# Side-chain swaps in a minibinder against a YaaR family protein

The target, a YaaR family protein from a Bacillota bacterium: MKIEPSKRRPTTKESRSPGRKAAIRPAPFAQELREASREEGEDLDELLAKVDELAERLIQAPSLELLEEYKTAVGSFLQRVLARAHRLEERGFIDVRGRRRIFMLLRCVDERLADLAESFVRRQGKGLALVAMLDEIRGLLLDLYF

The starting minibinder, 72 residues long: SVFFKFLSFVPTLEGSSYEERKRNFLDFAAEVFEEIRARDDDDDDDDEEEADEFLFLLSLAFWLLDEADRSR

The site is helical, with hydrophobic target residues such as L78, L82, I102, F103 and L106 lying among charged and polar ones. Binder helix 1 runs along the target from Q79 to E89 and also reaches R99, I102 and F103. Binder helix 3 stretches from target R100 and F103 across to K71 and T72.

All structures here are models, and every effect on binding is predicted from them rather than measured. Each round makes two swaps in the parent sequence, meaning the best binder so far, and is compared with it.

## Round 1: L7F and A68V

Binder L7 rests against target L82, A85 and H86, while binder A68 grazes target Q79. The variant is predicted to bind much more weakly.

F7 leaves target L82 and A85 for R99 and I102, and makes a backbone hydrogen bond with H86. V68 settles against target Q79. The ring may be too bulky for leucine's place, though neither swap is tested alone.

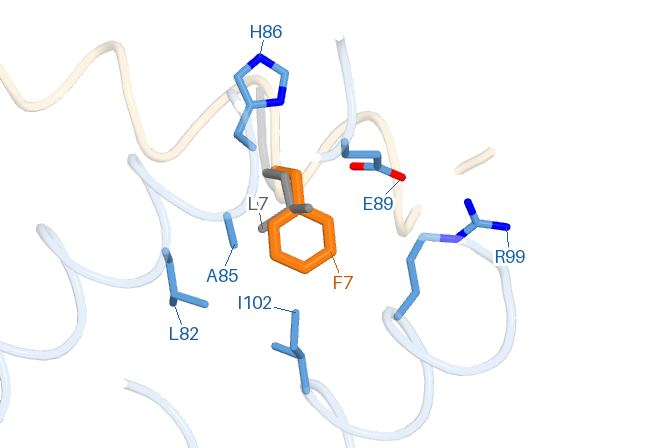
L7F near target L82, A85, H86, R99 and I102, with the old side chain gray, the new one orange and target residues blue. Only one of the repeated predictions is pictured each time, with dashes for its possible hydrogen bonds; the discussion ignores those that don't recur across predictions.

## Round 2: S8H and L13Q

Binder S8 only brushes target H86, and binder L13 lies against target Q79. These swaps are expected to hurt considerably.

H8 meets target H86, but Q13 nearly loses target Q79, and the salt bridge from binder E53 to target R100 disappears. New contacts elsewhere, including a salt bridge from binder R70 to target E68, apparently fail to compensate.

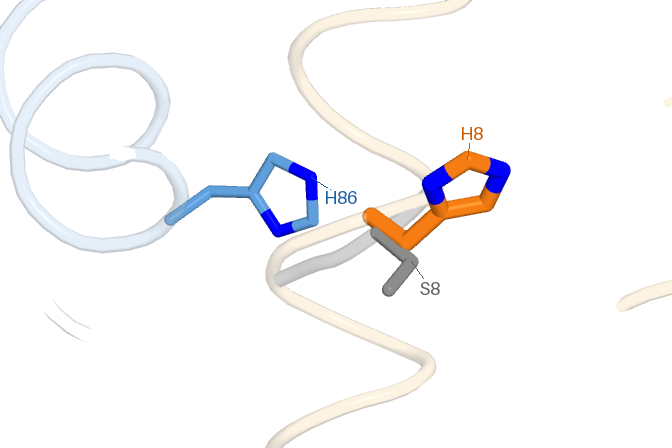
S8H beside target H86.

## Round 3: F4Y and F6L

Binder F4 contacts target E89, and binder F6 covers target L82. The modelled interaction gets far weaker.

The variant cannot be placed reliably on the target, so its contacts are unknown. A smaller side chain may cover target L82 less well, or tyrosine's hydroxyl may be awkward to accommodate.

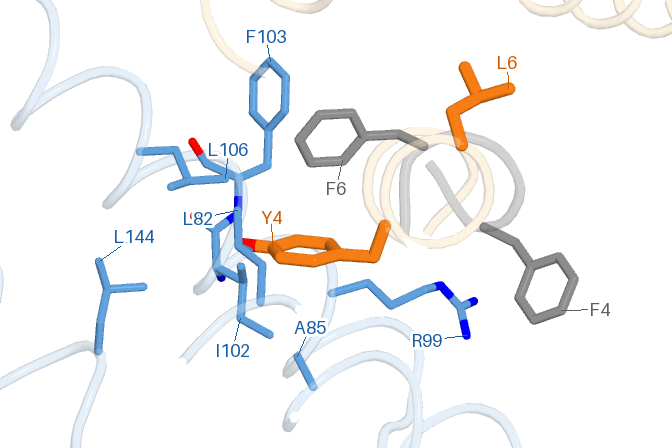
F4Y and F6L laid onto the parent's pose, near target L82, A85, I102 and L106.

## Round 4: E49K and E53F

Binder E49 lies at the fringe of target R100, while binder E53 forms a salt bridge with that arginine and touches target F103. The pair is predicted to be strongly deleterious.

No trustworthy arrangement of the complex emerges. Removing two negative charges and adding a positive one near an arginine plausibly turns attraction into repulsion.

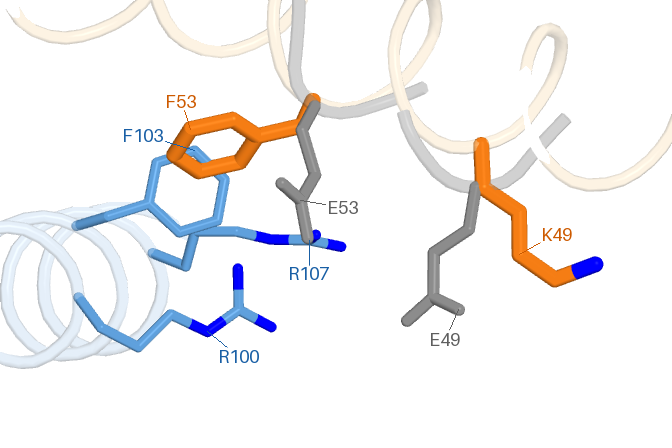
E49K and E53F superimposed on the parent's pose, with target R100, F103 and R107.

## Round 5: P11E and E14L

Binder P11 sits against target A83 and H86, and binder E14, in a loop, forms a salt bridge with target R80. This variant is predicted to bind more tightly and becomes the parent sequence.

E11 keeps proline's contacts and adds a hydrogen bond to target H86 and a salt bridge to R87, despite the like charge of nearby E90. L14 trades the old salt bridge for contact with target A83. Binder F4 and S8 also gain contacts, with target E90 and H86 respectively. Proline cannot donate a backbone hydrogen bond, so removing it may steady helix 1, but either swap could be responsible.

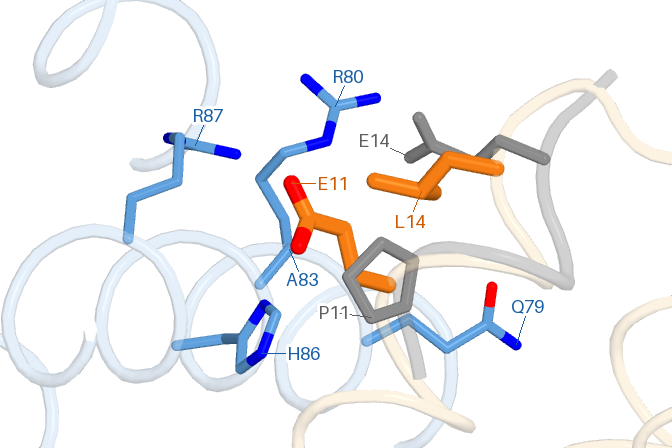
P11E and E14L with target R80, A83, H86 and R87.

## Round 6: F4S and L7F

Binder F4 now touches target H86, E89 and E90, and binder L7 still meets target L82, A85 and H86. The swaps are predicted to destabilize the complex severely.

S4 finds no lasting partner. F7 again leaves target L82 and A85, lying against H86 and E89, and binder F3 loses target I102. This second setback with L7F casts suspicion on the ring.

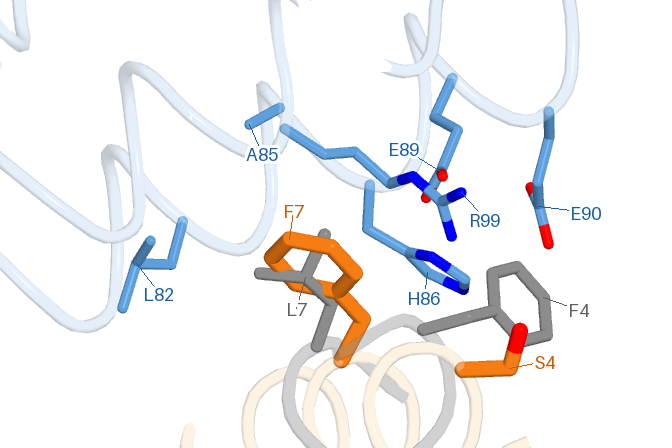
F4S and L7F among target L82, A85, H86, E89 and E90.

## Round 7: F6D and L7Q

Binder F6 and L7 both lean on target L82, and the latter also reaches target A85 and H86. Predicted binding is much weaker.

The binder's position becomes uncertain. Aspartate and glutamine are costly to pull out of water, and a target leucine side chain offers no hydrogen bonds in return, which likely explains the loss.

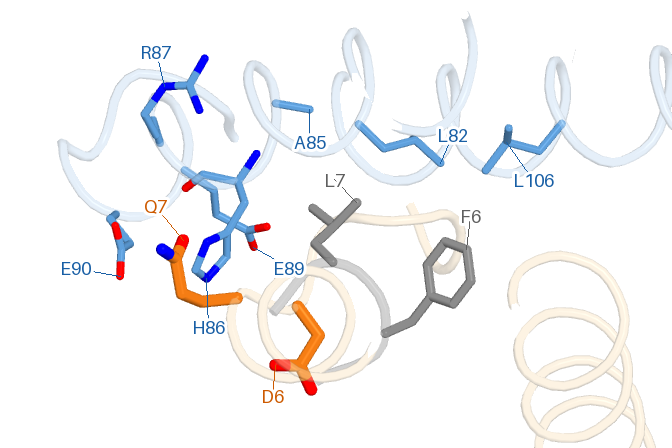
F6D and L7Q laid onto the parent's pose, near target L82, A85, H86 and L106.

## Round 8: F56D and L60M

Binder F56 spans target F103, L106, R107 and D110, and binder L60 adjoins target L106. The change is expected to hurt badly.

There is no dependable model of the new contacts. Aspartate removes a broad hydrophobic surface and could repel target D110, making it the likelier cause, although methionine may contribute.

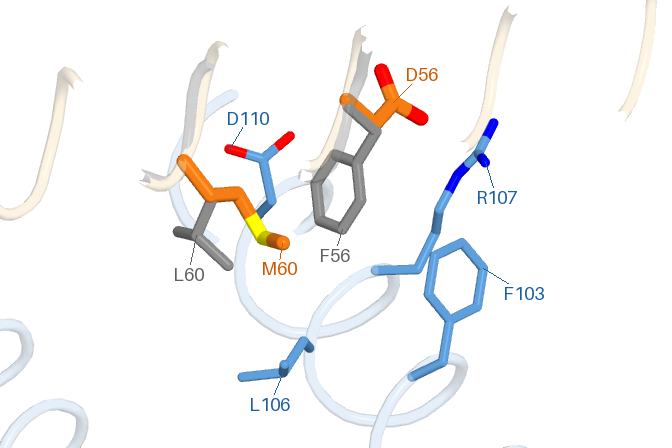
F56D and L60M overlaid on the parent's pose, with target F103, L106, R107 and D110.

## Round 9: L14W and F56W

Binder L14 touches target A83, while binder F56 lies across target F103, L106, R107 and D110. With both tryptophans, the modelled interaction gets much weaker.

W56 keeps those partners and adds a hydrogen bond to target D110, whereas W14 only skims target R80. Binder L7 loses target A85, and binder W63 loses target K71. The extra bulk may shift how both helices sit, outweighing the new hydrogen bond.

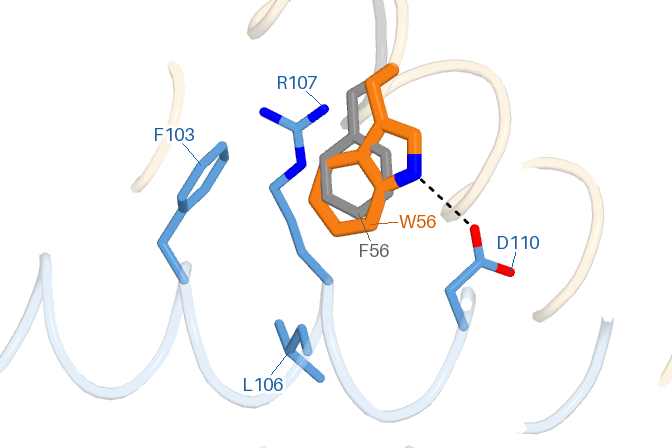
F56W with target F103, L106, R107 and D110, the old binder laid onto the new pose.

## Round 10: W63V and A68V

Binder W63 reaches target K71, G75, L78 and L113, while binder A68 has only glancing contact with target Q79. The variant is predicted to bind far more weakly.

Its placement is unresolved. Valine probably cannot fill the space that tryptophan occupies over target G75, which has no side chain. Two valines, branched close to the backbone, may also strain helix 3.

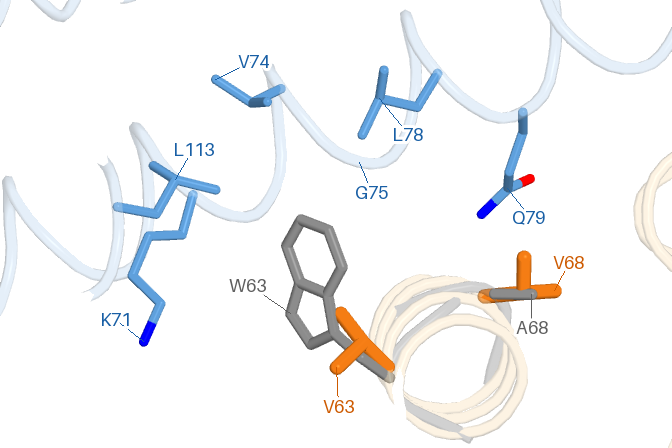
W63V and A68V laid onto the parent's pose, near target K71, G75, L78, Q79 and L113.

## Round 11: L57I and R70L

Binder L57 rests on target F103, and binder R70 just reaches target E68 and T72. Together the swaps are predicted to be highly deleterious.

I57 still meets target F103, L70 has no consistent partner, and binder W63 loses target K71. These modest contact changes do not explain so large an effect.

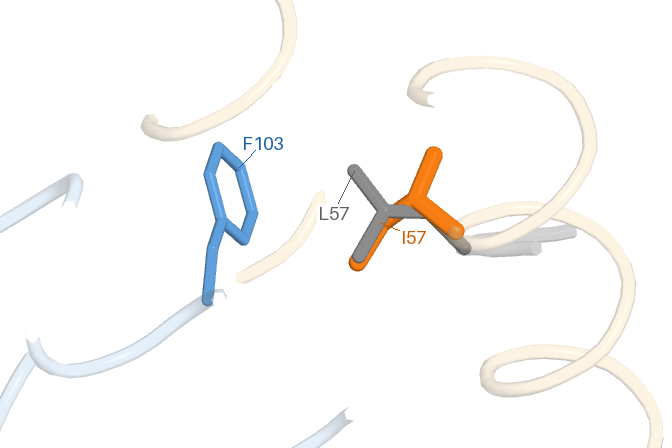
L57I beside target F103.

## Round 12: E53Y and L57M

Binder E53 and L57 both touch target F103, and the glutamate also pairs with target R100. The modelled interaction weakens sharply.

Both new side chains retain target F103, but the salt bridge is gone, and binder E11 slips off target A83. Taken with round 4, this suggests that position 53 needs its negative charge more than an aromatic ring.

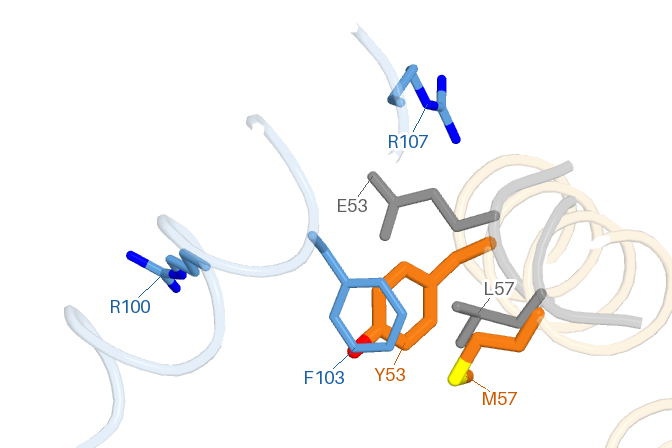
E53Y and L57M with target R100, F103 and R107.

## Round 13: L7Y and E11H

Binder L7 nestles among target L82, A85 and H86. Binder E11 touches target A83, hydrogen-bonds to H86 and pairs with R87. Replacing them is expected to hurt greatly.

Y7 shifts toward target E89 and R99, keeping H86 but abandoning L82 and A85. H11 retains only target H86, and binder F3 loses target I102. Once more, a ring at position 7 seems to fit poorly.

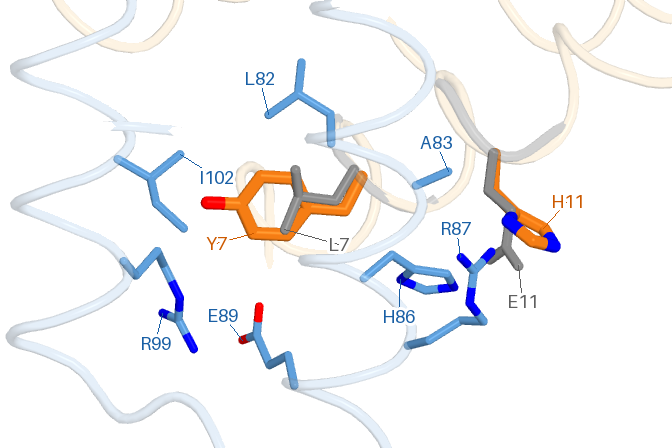
L7Y and E11H among target L82, H86, R87, E89 and R99.

## Round 14: E11A and L57T

Binder E11 engages target A83, H86 and R87, while binder L57 contacts target F103. The pair is predicted to destabilize the complex markedly.

A11 keeps only target H86, and T57 stays on target F103. Along helix 3, binder E53, F56 and W63 lose their links to target R100, F103 and K71 respectively, although binder D52 gains a salt bridge to target R107. Threonine, polar and a poor helix former, may unsettle this helix.

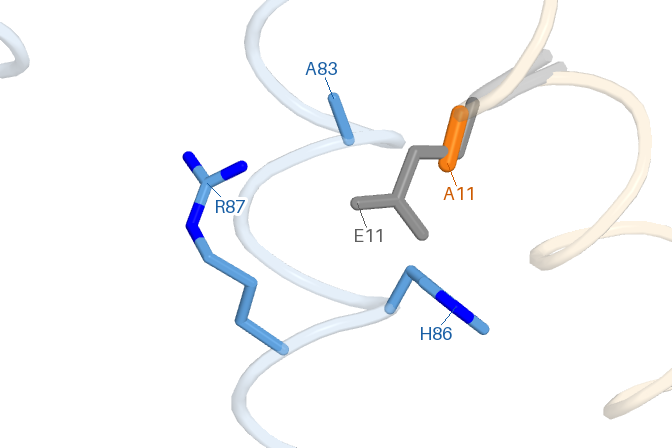
E11A near target A83, H86 and R87.

## Round 15: F3I and E11R

Binder F3 lies against target R99, I102 and F103, and binder E11 has its polar links to target H86 and R87. The resulting binder is predicted to bind much more weakly.

No reliable binding geometry is found. Isoleucine may lack the ring's reach, and arginine may repel target R87, but the two effects cannot be separated.

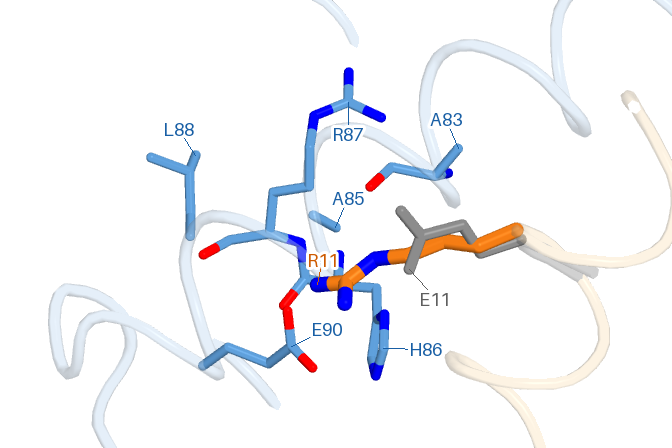
E11R superimposed on the parent's pose, near target A83, H86, R87 and E90.

## Round 16: F4S and E11A

Binder F4 contacts target H86, E89 and E90. Binder E11 engages target A83, H86 and R87, close to the like-charged E90. The modelled interaction gets stronger, and this variant becomes the parent sequence.

S4 hydrogen-bonds to target E89, A11 fits against target A83 and H86, and binder V10 gains a backbone hydrogen bond with target Q79. Binder S8 draws back from target H86. Relief of repulsion from target E90 may offset the lost polar links.

Both swaps appeared in unfavorable pairs, in rounds 6 and 14. That points toward their partners there, L7F and L57T, though the two small residues might also work only in combination.

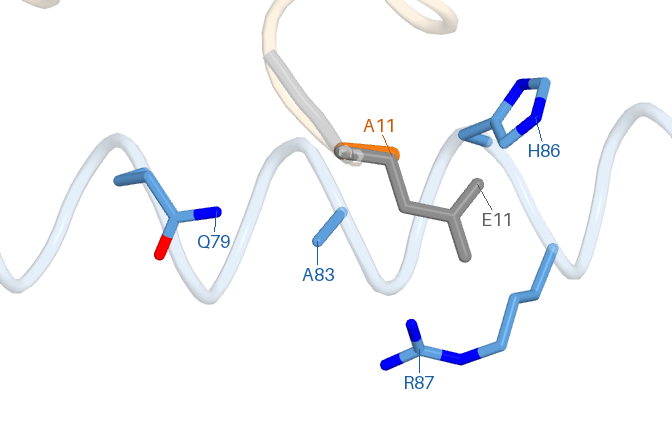
E11A with target Q79, A83, H86 and R87.

## Round 17: L7I and S8Y

Binder L7 meets target L82, A85 and H86, and binder S8 makes only faint contact with that histidine. The swaps are predicted to be roughly neutral, and the parent sequence is kept.

I7 holds target A85 and H86 while exchanging L82 for E89, and Y8 leans on target H86. Isoleucine may be tolerated because it matches leucine in size, or the tyrosine may make up for a loss.

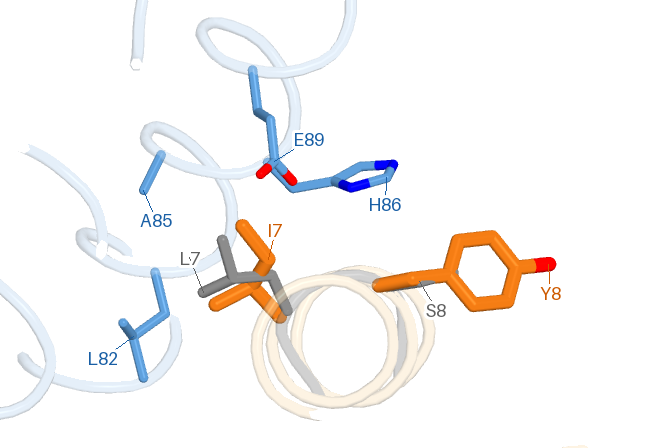
L7I and S8Y near target L82, A85, H86 and E89.

## Round 18: L7F and S59K

Binder L7 sits among target L82, A85 and H86, while binder S59 has no regular partner on the target. This combination is expected to hurt substantially.

K59 forms a salt bridge with target D110. F7 keeps target L82 and H86 and adds E89, R99 and I102, but loses A85. Binder F3 again loses target I102, suggesting that the new ring crowds its neighbor.

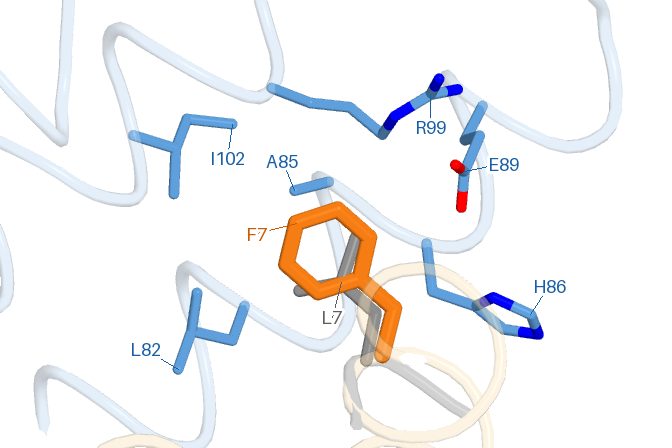
L7F among target L82, A85, H86, E89, R99 and I102.

## The resulting design

The best design comes from round 16: SVFSKFLSFVATLLGSSYEERKRNFLDFAAEVFEEIRARDDDDDDDDEEEADEFLFLLSLAFWLLDEADRSR

It differs from the start by F4S, P11A and E14L, is predicted to bind more tightly, and has a confidently modelled interface. In this model, binder L14 rests against target R80, and binder F6 reaches target L106 as well as L82.

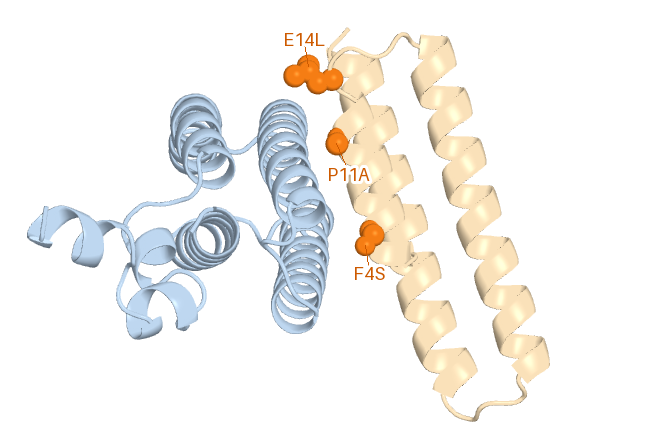
The final complex, with the target pale blue, the binder pale orange and the side chains changed by F4S, P11A and E14L as orange spheres.

## What this target wants from a binder

The predictions favor a hydrophobic face shared between two helices. On helix 1, binder F3 covers target I102 and F103, while binder F6, L7 and V10 surround target L82. On helix 3, binder F56, L57 and L60 cover target F103 and L106, and binder W63 lies over target G75 and L78. At the margins, the best model keeps a salt bridge from binder E53 to target R100 and a hydrogen bond from binder E67 to target T72.

Position 7 appears to suit an aliphatic side chain of leucine's size, since every variant with a ring there loses target A85 and fares much worse. Nearby, the favored combination is a small hydrogen-bonding residue at 4, alanine at 11 and leucines at 13 and 14.

Because all swaps come in pairs, these preferences remain inferences. The predictions argue against polar or smaller replacements in the hydrophobic face, against losing the acid at 53, and against adding bulk that gains contacts while displacing those of other binder residues.